Mutating a nanobody against an Hpt domain-containing protein

The target is an Hpt domain-containing protein from the Cyanobacteriota/Melainabacteria group, possibly just one domain of it. Its site is mostly helical, with a nonpolar patch beside acidic residues.

Target sequence: MGPSVVEESTIPALPDAPVNLKELEQALEIDGAHEIAAGFLEDVASIPEKLSRAVNSKDKEAIRSAAHLLKGCCLIIMAQDTAEKAARMERQAGSGELEHCEQLLPELLQSLQKTVKCLEAYIDES

Starting nanobody: QVQLVESGGGLVQPGGSLRLSCAASGFTIGDLEMYWVRQAPGKGPEWLSHMSSGSDVTKYTDSVKGRFTISRDNAKNTLYLQMNSLKPDDTAVYYCVARRSIYKTRGYWGQGTQVTVSS

Co-folded model of the target and the binder:
Amino acid sequence: MGPSVVEESTIPALPDAPVNLKELEQALEIDGAHEIAAGFLEDVASIPEKLSRAVNSKDKEAIRSAAHLLKGCCLIIMAQDTAEKAARMERQAGSGELEHCEQLLPELLQSLQKTVKCLEAYIDES
Amino acid sequence: QVQLVESGGGLVQPGGSLRLSCAASGFTIGDLEMYWVRQAPGKGPEWLSHMSSGSDVTKYTDSVKGRFTISRDNAKNTLYLQMNSLKPDDTAVYYCVARRSIYKTRGYWGQGTQVTVSS
């Protein structure tokens, strides 16, 4: 469980949706948004395992490559938090900061899982 | 080998202009959906502009309409973003994206180019 913040500015008064579905539907219309959501799920299915393996083996290029792919997919699907974390991991791997990649991995995978569940629910409503 | 390489970013004063280039190698961009996307620190990604495959249909997000212009030079296999009247809020990493389908998230990406608008 991540920490929660109780002060007015720190309570999630505006829930951060993992995917900005409103923006996605404006860009692609409803049918297009459903199709790209399904495409995203296919595109990222292997990434959690690839990232975990790359980080655990300290494989700088494998980390960078998988993070780069994930970043791109998340930018297109409007998944802000996952995209930002993937971009950070890509930069850390590129700079050789592999210990930072190890520290970030759980947060990135959790963020990606929230994005995936959001899109699965979205597709199920259609 | 297949790649997209963005260039033309840098530091510019408010009100200034920059032209970003995105050179493709290993594939032809004329048949692809081409995009500019940016992400500022701590903010969500934003689709700025889209140019459709094979046609000159272009779209812009409201925040850049009238200031930014997407164009494509198929002979040079290069996509451009002309950015005028730049504002501090335009500070971000800018990415060039090429995709075969508007329904898939996989495609070709560059590493991005940093644009910083600051006095």

Numbering is sequential along each chain, without an antibody scheme. The nanobody's framework lies against target Leu75, Ile76 and Met78, while its third binding loop, CDR3, reaches target Glu42 and Asp43. Each step mutates the parent sequence, meaning the best nanobody so far. However plausible, the structures and outcomes are computed predictions, not measurements.

1. What follows from valine in place of Ile102 and threonine in place of Arg106? The prediction is about level, so the parent sequence stays. Thr106 loses the salt bridge to target Asp43 but keeps the backbone hydrogen bond, suggesting that the charge is dispensable.

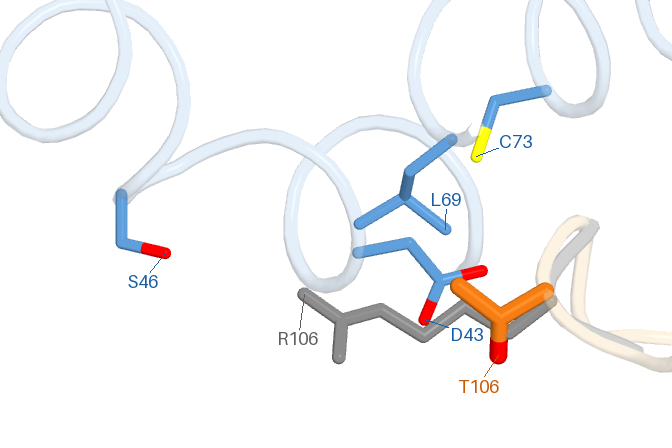
Threonine in place of Arg106 near target Asp43 and Leu69, with the old side chain gray, the new orange and target residues blue. Only one of the repeated predictions is pictured each time, with dashes for its possible hydrogen bonds; the text goes by what most predictions agree on, which may be fewer bonds.

2. How do lysine in place of Ile102 and glutamate in place of Arg106 fare? They roughly tie in the prediction and are not kept. Glu106 retains only the backbone hydrogen bond to target Asp43, while position 102 still just grazes the target.

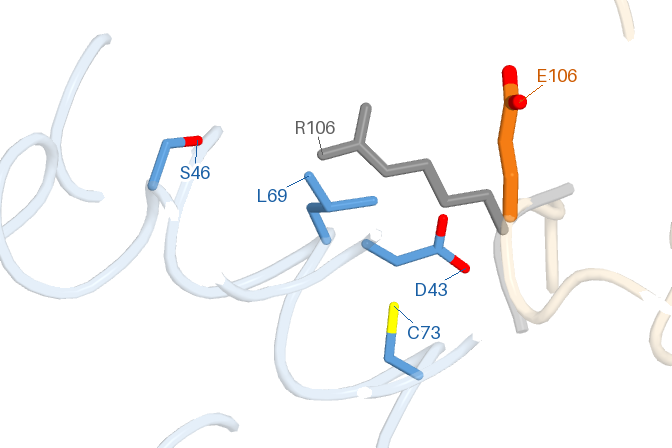
Glutamate in place of Arg106, near target Asp43 and Leu69.

3. What about phenylalanine in place of Val97 and tyrosine in place of Arg106? This pair comes out far ahead in the prediction and enters the parent sequence. Val97 only brushes target Ile76, whereas Phe97 rests on Gly72, Leu75 and Ile76, plausibly burying more nonpolar surface. Tyr106 gives up the salt bridge but stays against target Asp43 and Leu69. Either mutation may contribute.

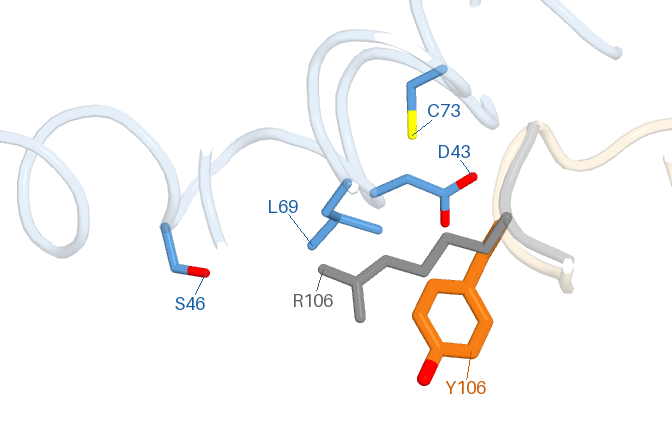
Tyrosine in place of Arg106, near target Asp43 and Leu69.

4. Where do leucine in place of Phe97 and glutamine in place of Tyr103 leave the design? Far behind in the prediction. Leucine keeps the ring's partners, but Gln103 loses target Glu35, and the framework loses hydrogen bonds to target Gln80. Either missing ring could matter.

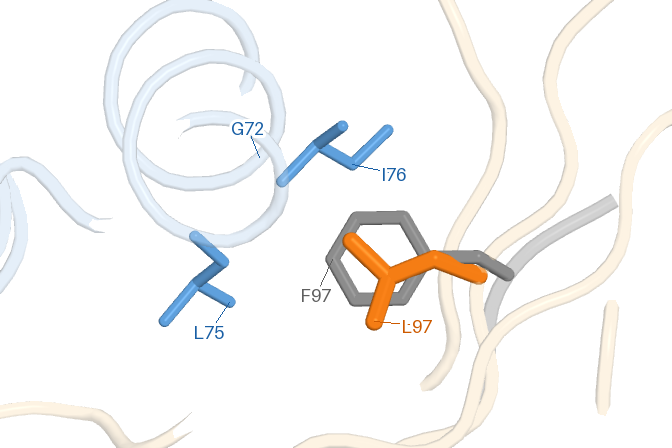
Leucine in place of Phe97, beside target Gly72, Leu75 and Ile76.

5. What happens with aspartate in place of Lys59 and proline in place of Thr105? The variant comes out far behind in the prediction, with no reliable placement on the target. Proline lacks a backbone amide hydrogen, so it may disrupt the bonding between position 105 and target Asp43.

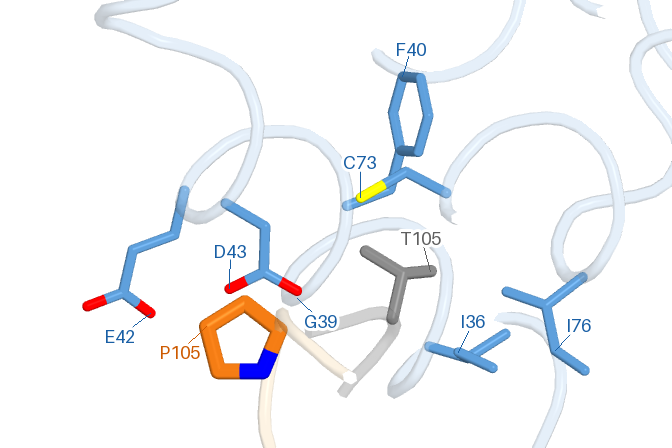
Proline in place of Thr105, overlaid on the earlier pose near target Phe40 and Asp43.

6. What comes of tyrosine in place of Phe97, proline in place of Ile102 and arginine in place of Thr105? The prediction puts this step far behind. Arg105 meets target Glu42, leaving threonine's niche among target Ile36, Phe40, Cys73 and Ile76, which probably cannot house a long, charged side chain. Tyr97 keeps only target Ile76.

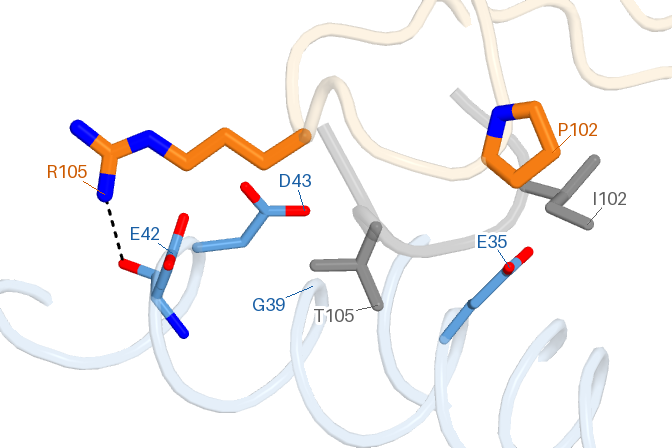
Arginine in place of Thr105 and proline in place of Ile102 near target Glu35 and Glu42, with the old binder overlaid on the new pose.

7. How about glutamate in place of Arg99 and asparagine in place of Tyr103? Together they fall far behind in the prediction. Position 99 loses its packing against target Ile76, and position 103 its contact with target Glu35. The shorter side chains may lack the reach.

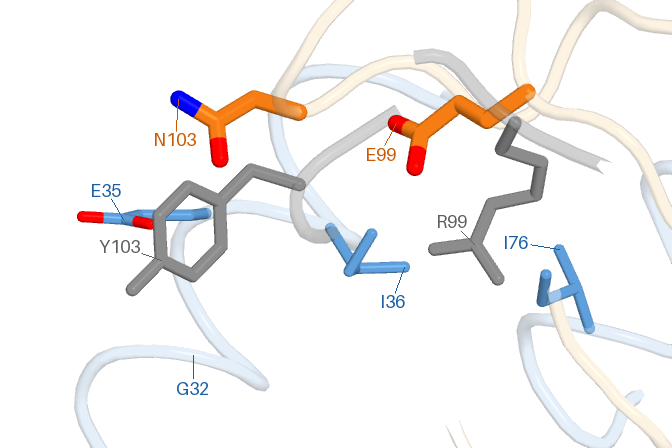
Asparagine in place of Tyr103 and glutamate in place of Arg99, near target Glu35 and Ile76.

8. What do valine in place of Lys59 and arginine in place of Lys104 bring? A design far behind in the prediction. Arg104 adds a salt bridge to target Asp43, but Val59 has no lasting contact, the nanobody shifts, and its framework loses contacts with target Met78 and Gln80. These losses may outweigh the bridge.

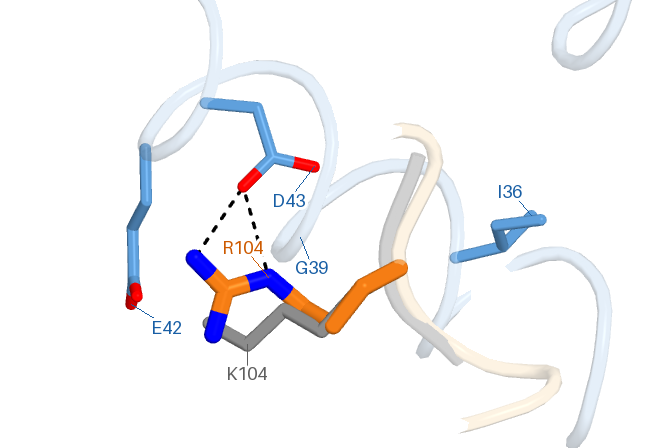
Arginine in place of Lys104, near target Glu42 and Asp43.

9. How do methionine in place of Ile102 and aspartate in place of Lys104 compare? They come out far behind in the prediction, and no trustworthy complex emerges. Lys104 pairs with target Glu42, so an acid here probably turns attraction into repulsion.

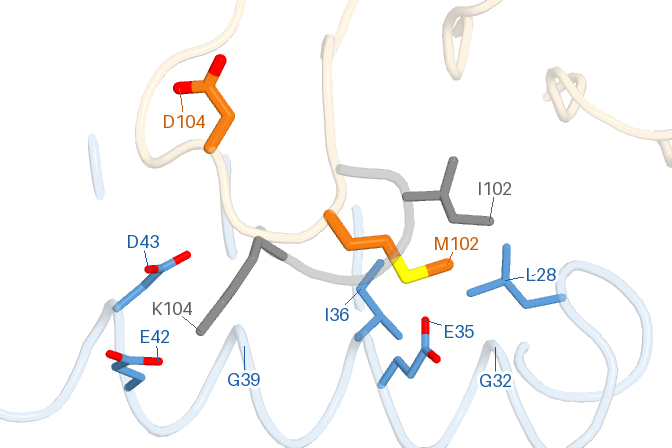
Methionine in place of Ile102 and aspartate in place of Lys104, near target Ile36 and Glu42.

10. What results from valine in place of Phe97, valine in place of Arg99 and arginine in place of Tyr103? In the prediction, the trio lands far behind. Arg103 still meets target Glu35, but neither valine preserves the packing against target Ile76, which likely leaves the nonpolar patch poorly covered.

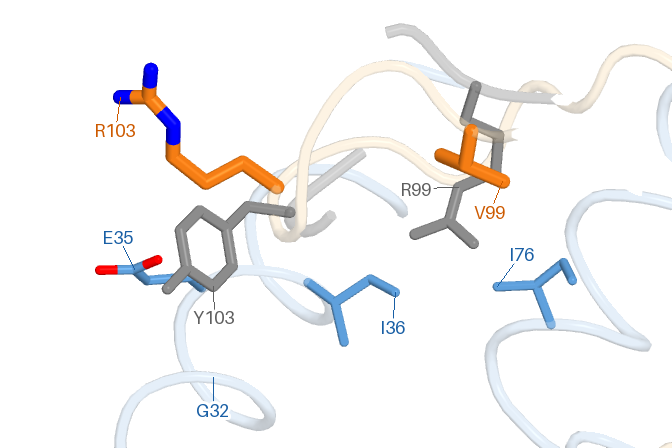
Arginine in place of Tyr103 and valine in place of Arg99, near target Glu35 and Ile76.

11. What about arginine in place of Lys59, lysine in place of Arg99 and arginine in place of Lys104? This step comes out ahead in the prediction and becomes the parent sequence. Arg59 gains a hydrogen bond to the backbone of target Ala27, and Arg104 forms salt bridges to target Asp43 as well as Glu42. Binder Trp47 also gains a backbone bond to target Glu23. Together these may offset Lys99's lighter touch on target Ile76.

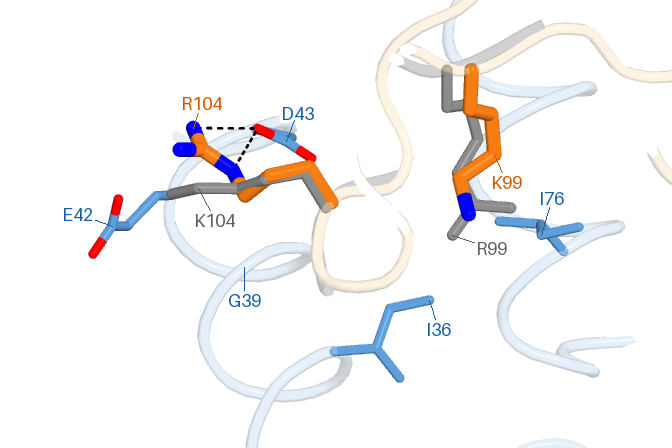
Arginine in place of Lys104 and lysine in place of Arg99, near target Glu42, Asp43 and Ile76.

12. Where do valine in place of Phe97 and threonine in place of Ile102 lead? The design drops far behind in the prediction. Position 102 stays marginal, so the likelier cause is the small valine, which loses target Gly72 and Leu75 and scarcely reaches Ile76.

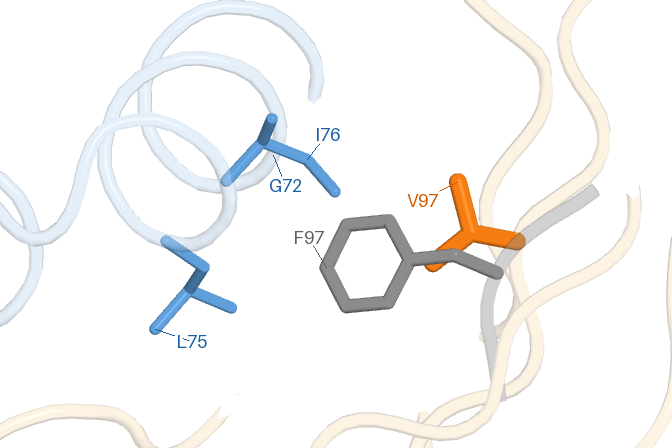
Valine in place of Phe97, beside target Gly72, Leu75 and Ile76.

13. How do leucine in place of Phe97 and asparagine in place of Tyr106 perform? The prediction leaves them far behind. Leu97 holds only target Ile76, and Asn106 gains a hydrogen bond to target Asp43 but loses Leu69. The polar bond apparently cannot make up for lost packing.

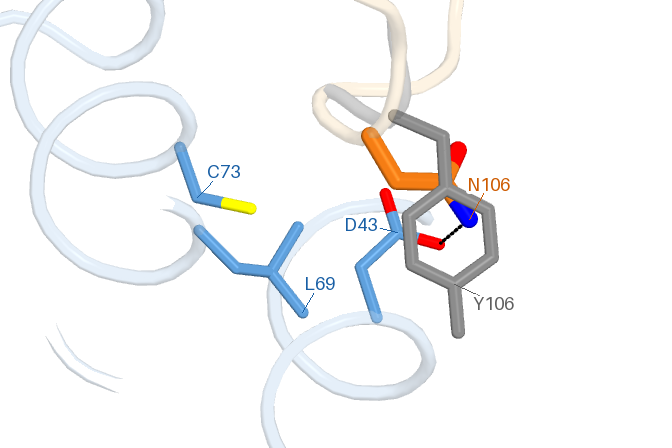
Asparagine in place of Tyr106, near target Asp43 and Leu69.

14. What is the effect of threonine in place of Arg59 and glutamate in place of Lys99? The variant comes out far behind in the prediction. Neither new residue keeps a stable contact, the bond to target Ala27 disappears, and binder Phe97 slips off target Gly72 and Leu75. Losing positive charge may also suit this acidic site poorly.

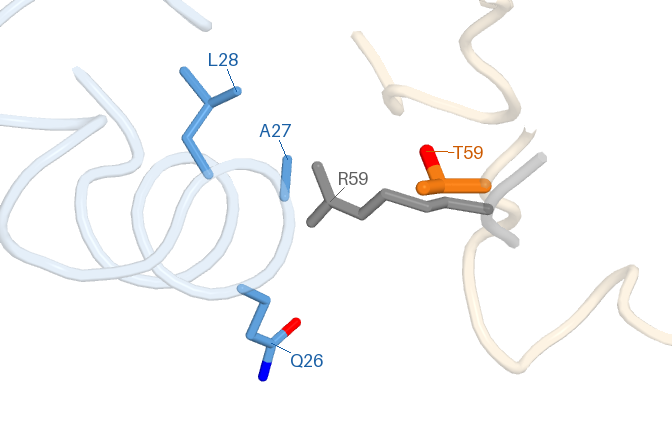
Threonine in place of Arg59, near target Gln26, Ala27 and Leu28.

15. What happens with aspartate in place of Phe97, asparagine in place of Arg104 and phenylalanine in place of Tyr106? They finish far behind in the prediction, without a dependable pose. Plausibly, the nonpolar patch rejects a charge at 97, and neutral Asn104 cannot replace the salt bridges to target Glu42 and Asp43.

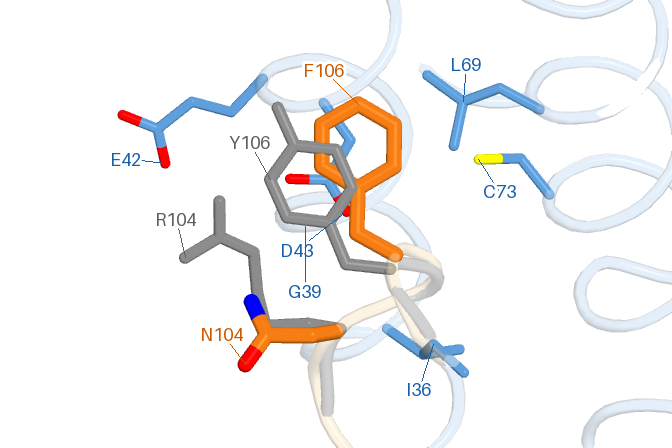
Phenylalanine in place of Tyr106 and asparagine in place of Arg104, near target Glu42, Asp43 and Leu69.

16. How about aspartate in place of Arg59, histidine in place of Tyr103 and tryptophan in place of Tyr106? This combination comes out far behind in the prediction. His103 gains a hydrogen bond to target Glu35 but loses Gly32, while Asp59 loses target Ala27. Trp106, perhaps too bulky, no longer lies against target Leu69.

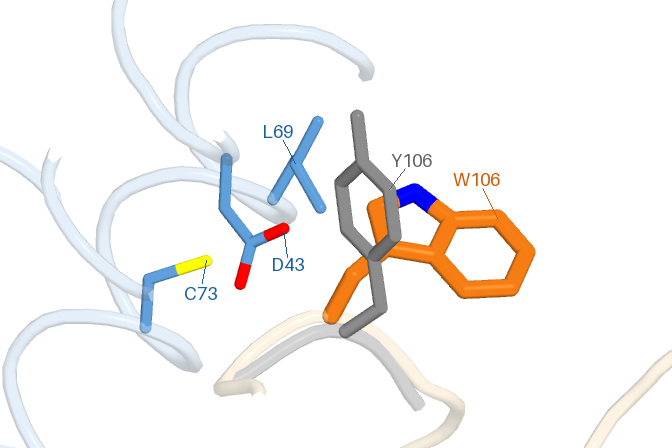
Tryptophan in place of Tyr106, near target Asp43 and Leu69.

17. What follows from valine in place of Thr105 and phenylalanine in place of Tyr106? The pair comes out ahead in the prediction and joins the parent sequence. Each mutation removes a hydroxyl. Val105 keeps threonine's niche and backbone bond to target Asp43, while Phe106 adds contact with target Cys73. Each position gives up a hydrogen bond to Asp43, so a better nonpolar fit seems to outweigh those bonds.

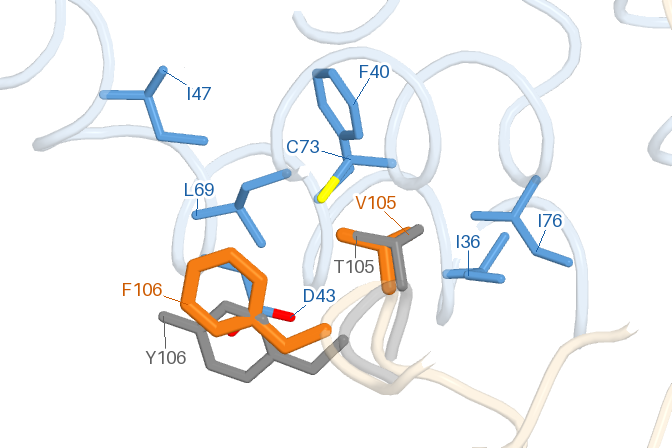
Valine in place of Thr105 and phenylalanine in place of Tyr106, near target Phe40, Leu69 and Cys73.

18. How do histidine in place of Tyr103, phenylalanine in place of Arg104 and tyrosine in place of Phe106 fare? The prediction places them far behind. The loop appears to slip by one residue: Phe104 takes over target Ile36 and Phe40 from binder Val105, and His103 moves to target Glu42 and Asp43. Arginine's salt bridges vanish, and Tyr106 makes no lasting contact.

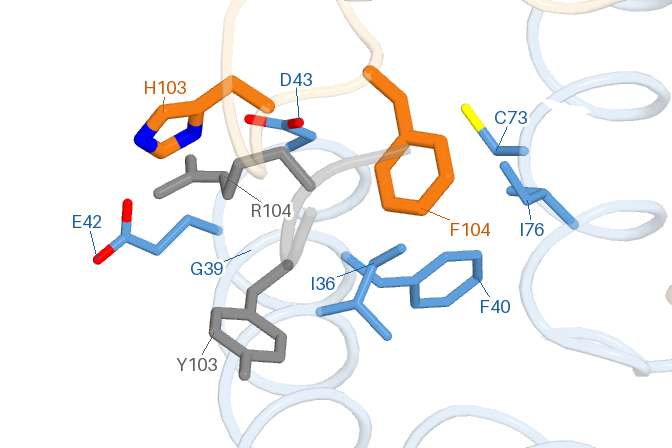
Phenylalanine in place of Arg104 and histidine in place of Tyr103 near target Phe40 and Asp43, with the old binder overlaid on the new pose.

The best design comes from step 17 and stands far ahead of the start in the prediction, with a confidently modelled interface. It carries Arg59, Phe97, Lys99, Arg104, Val105 and Phe106.

Final nanobody: QVQLVESGGGLVQPGGSLRLSCAASGFTIGDLEMYWVRQAPGKGPEWLSHMSSGSDVTRYTDSVKGRFTISRDNAKNTLYLQMNSLKPDDTAVYYCFAKRSIYRVFGYWGQGTQVTVSS

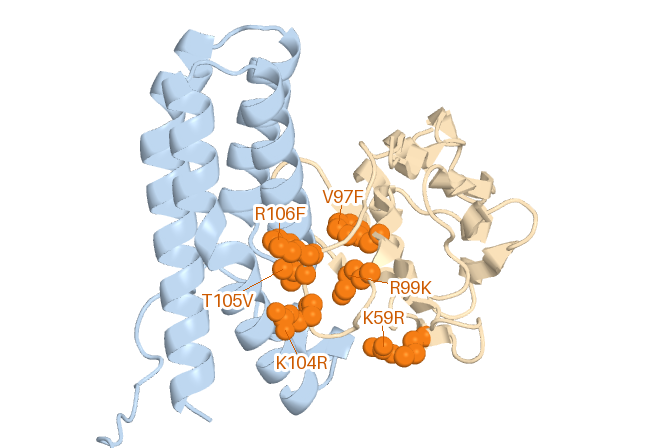
The final complex, with the target pale blue, the binder pale orange and side chains that differ from the start as orange spheres.

Against this target, the predictions favor a close-fitting nonpolar center with positive charge beside it, although no step isolates one mutation. In the binder, that means phenylalanine at 97 over target Gly72, Leu75 and Ile76; a small branched residue at 105 among target Ile36, Phe40 and Cys73; and phenylalanine at 106 against target Leu69. A basic residue at 104 pairs with target Glu42 and Asp43, and Tyr103 covers target Gly32 and Glu35. The favored designs also keep positions 59 and 99 basic and preserve the framework contacts: Gly42 to Pro45 with target Gln80, Trp47 with target Ala27 and Leu28, and Trp109 with target His68.

The predictions disfavor variants with smaller or more polar residues at 97, proline or arginine at 105, acids at 59, 99 or 104, or the tested replacements for Tyr103. An extra hydrogen bond or salt bridge seems to count for little when the surrounding packing is lost.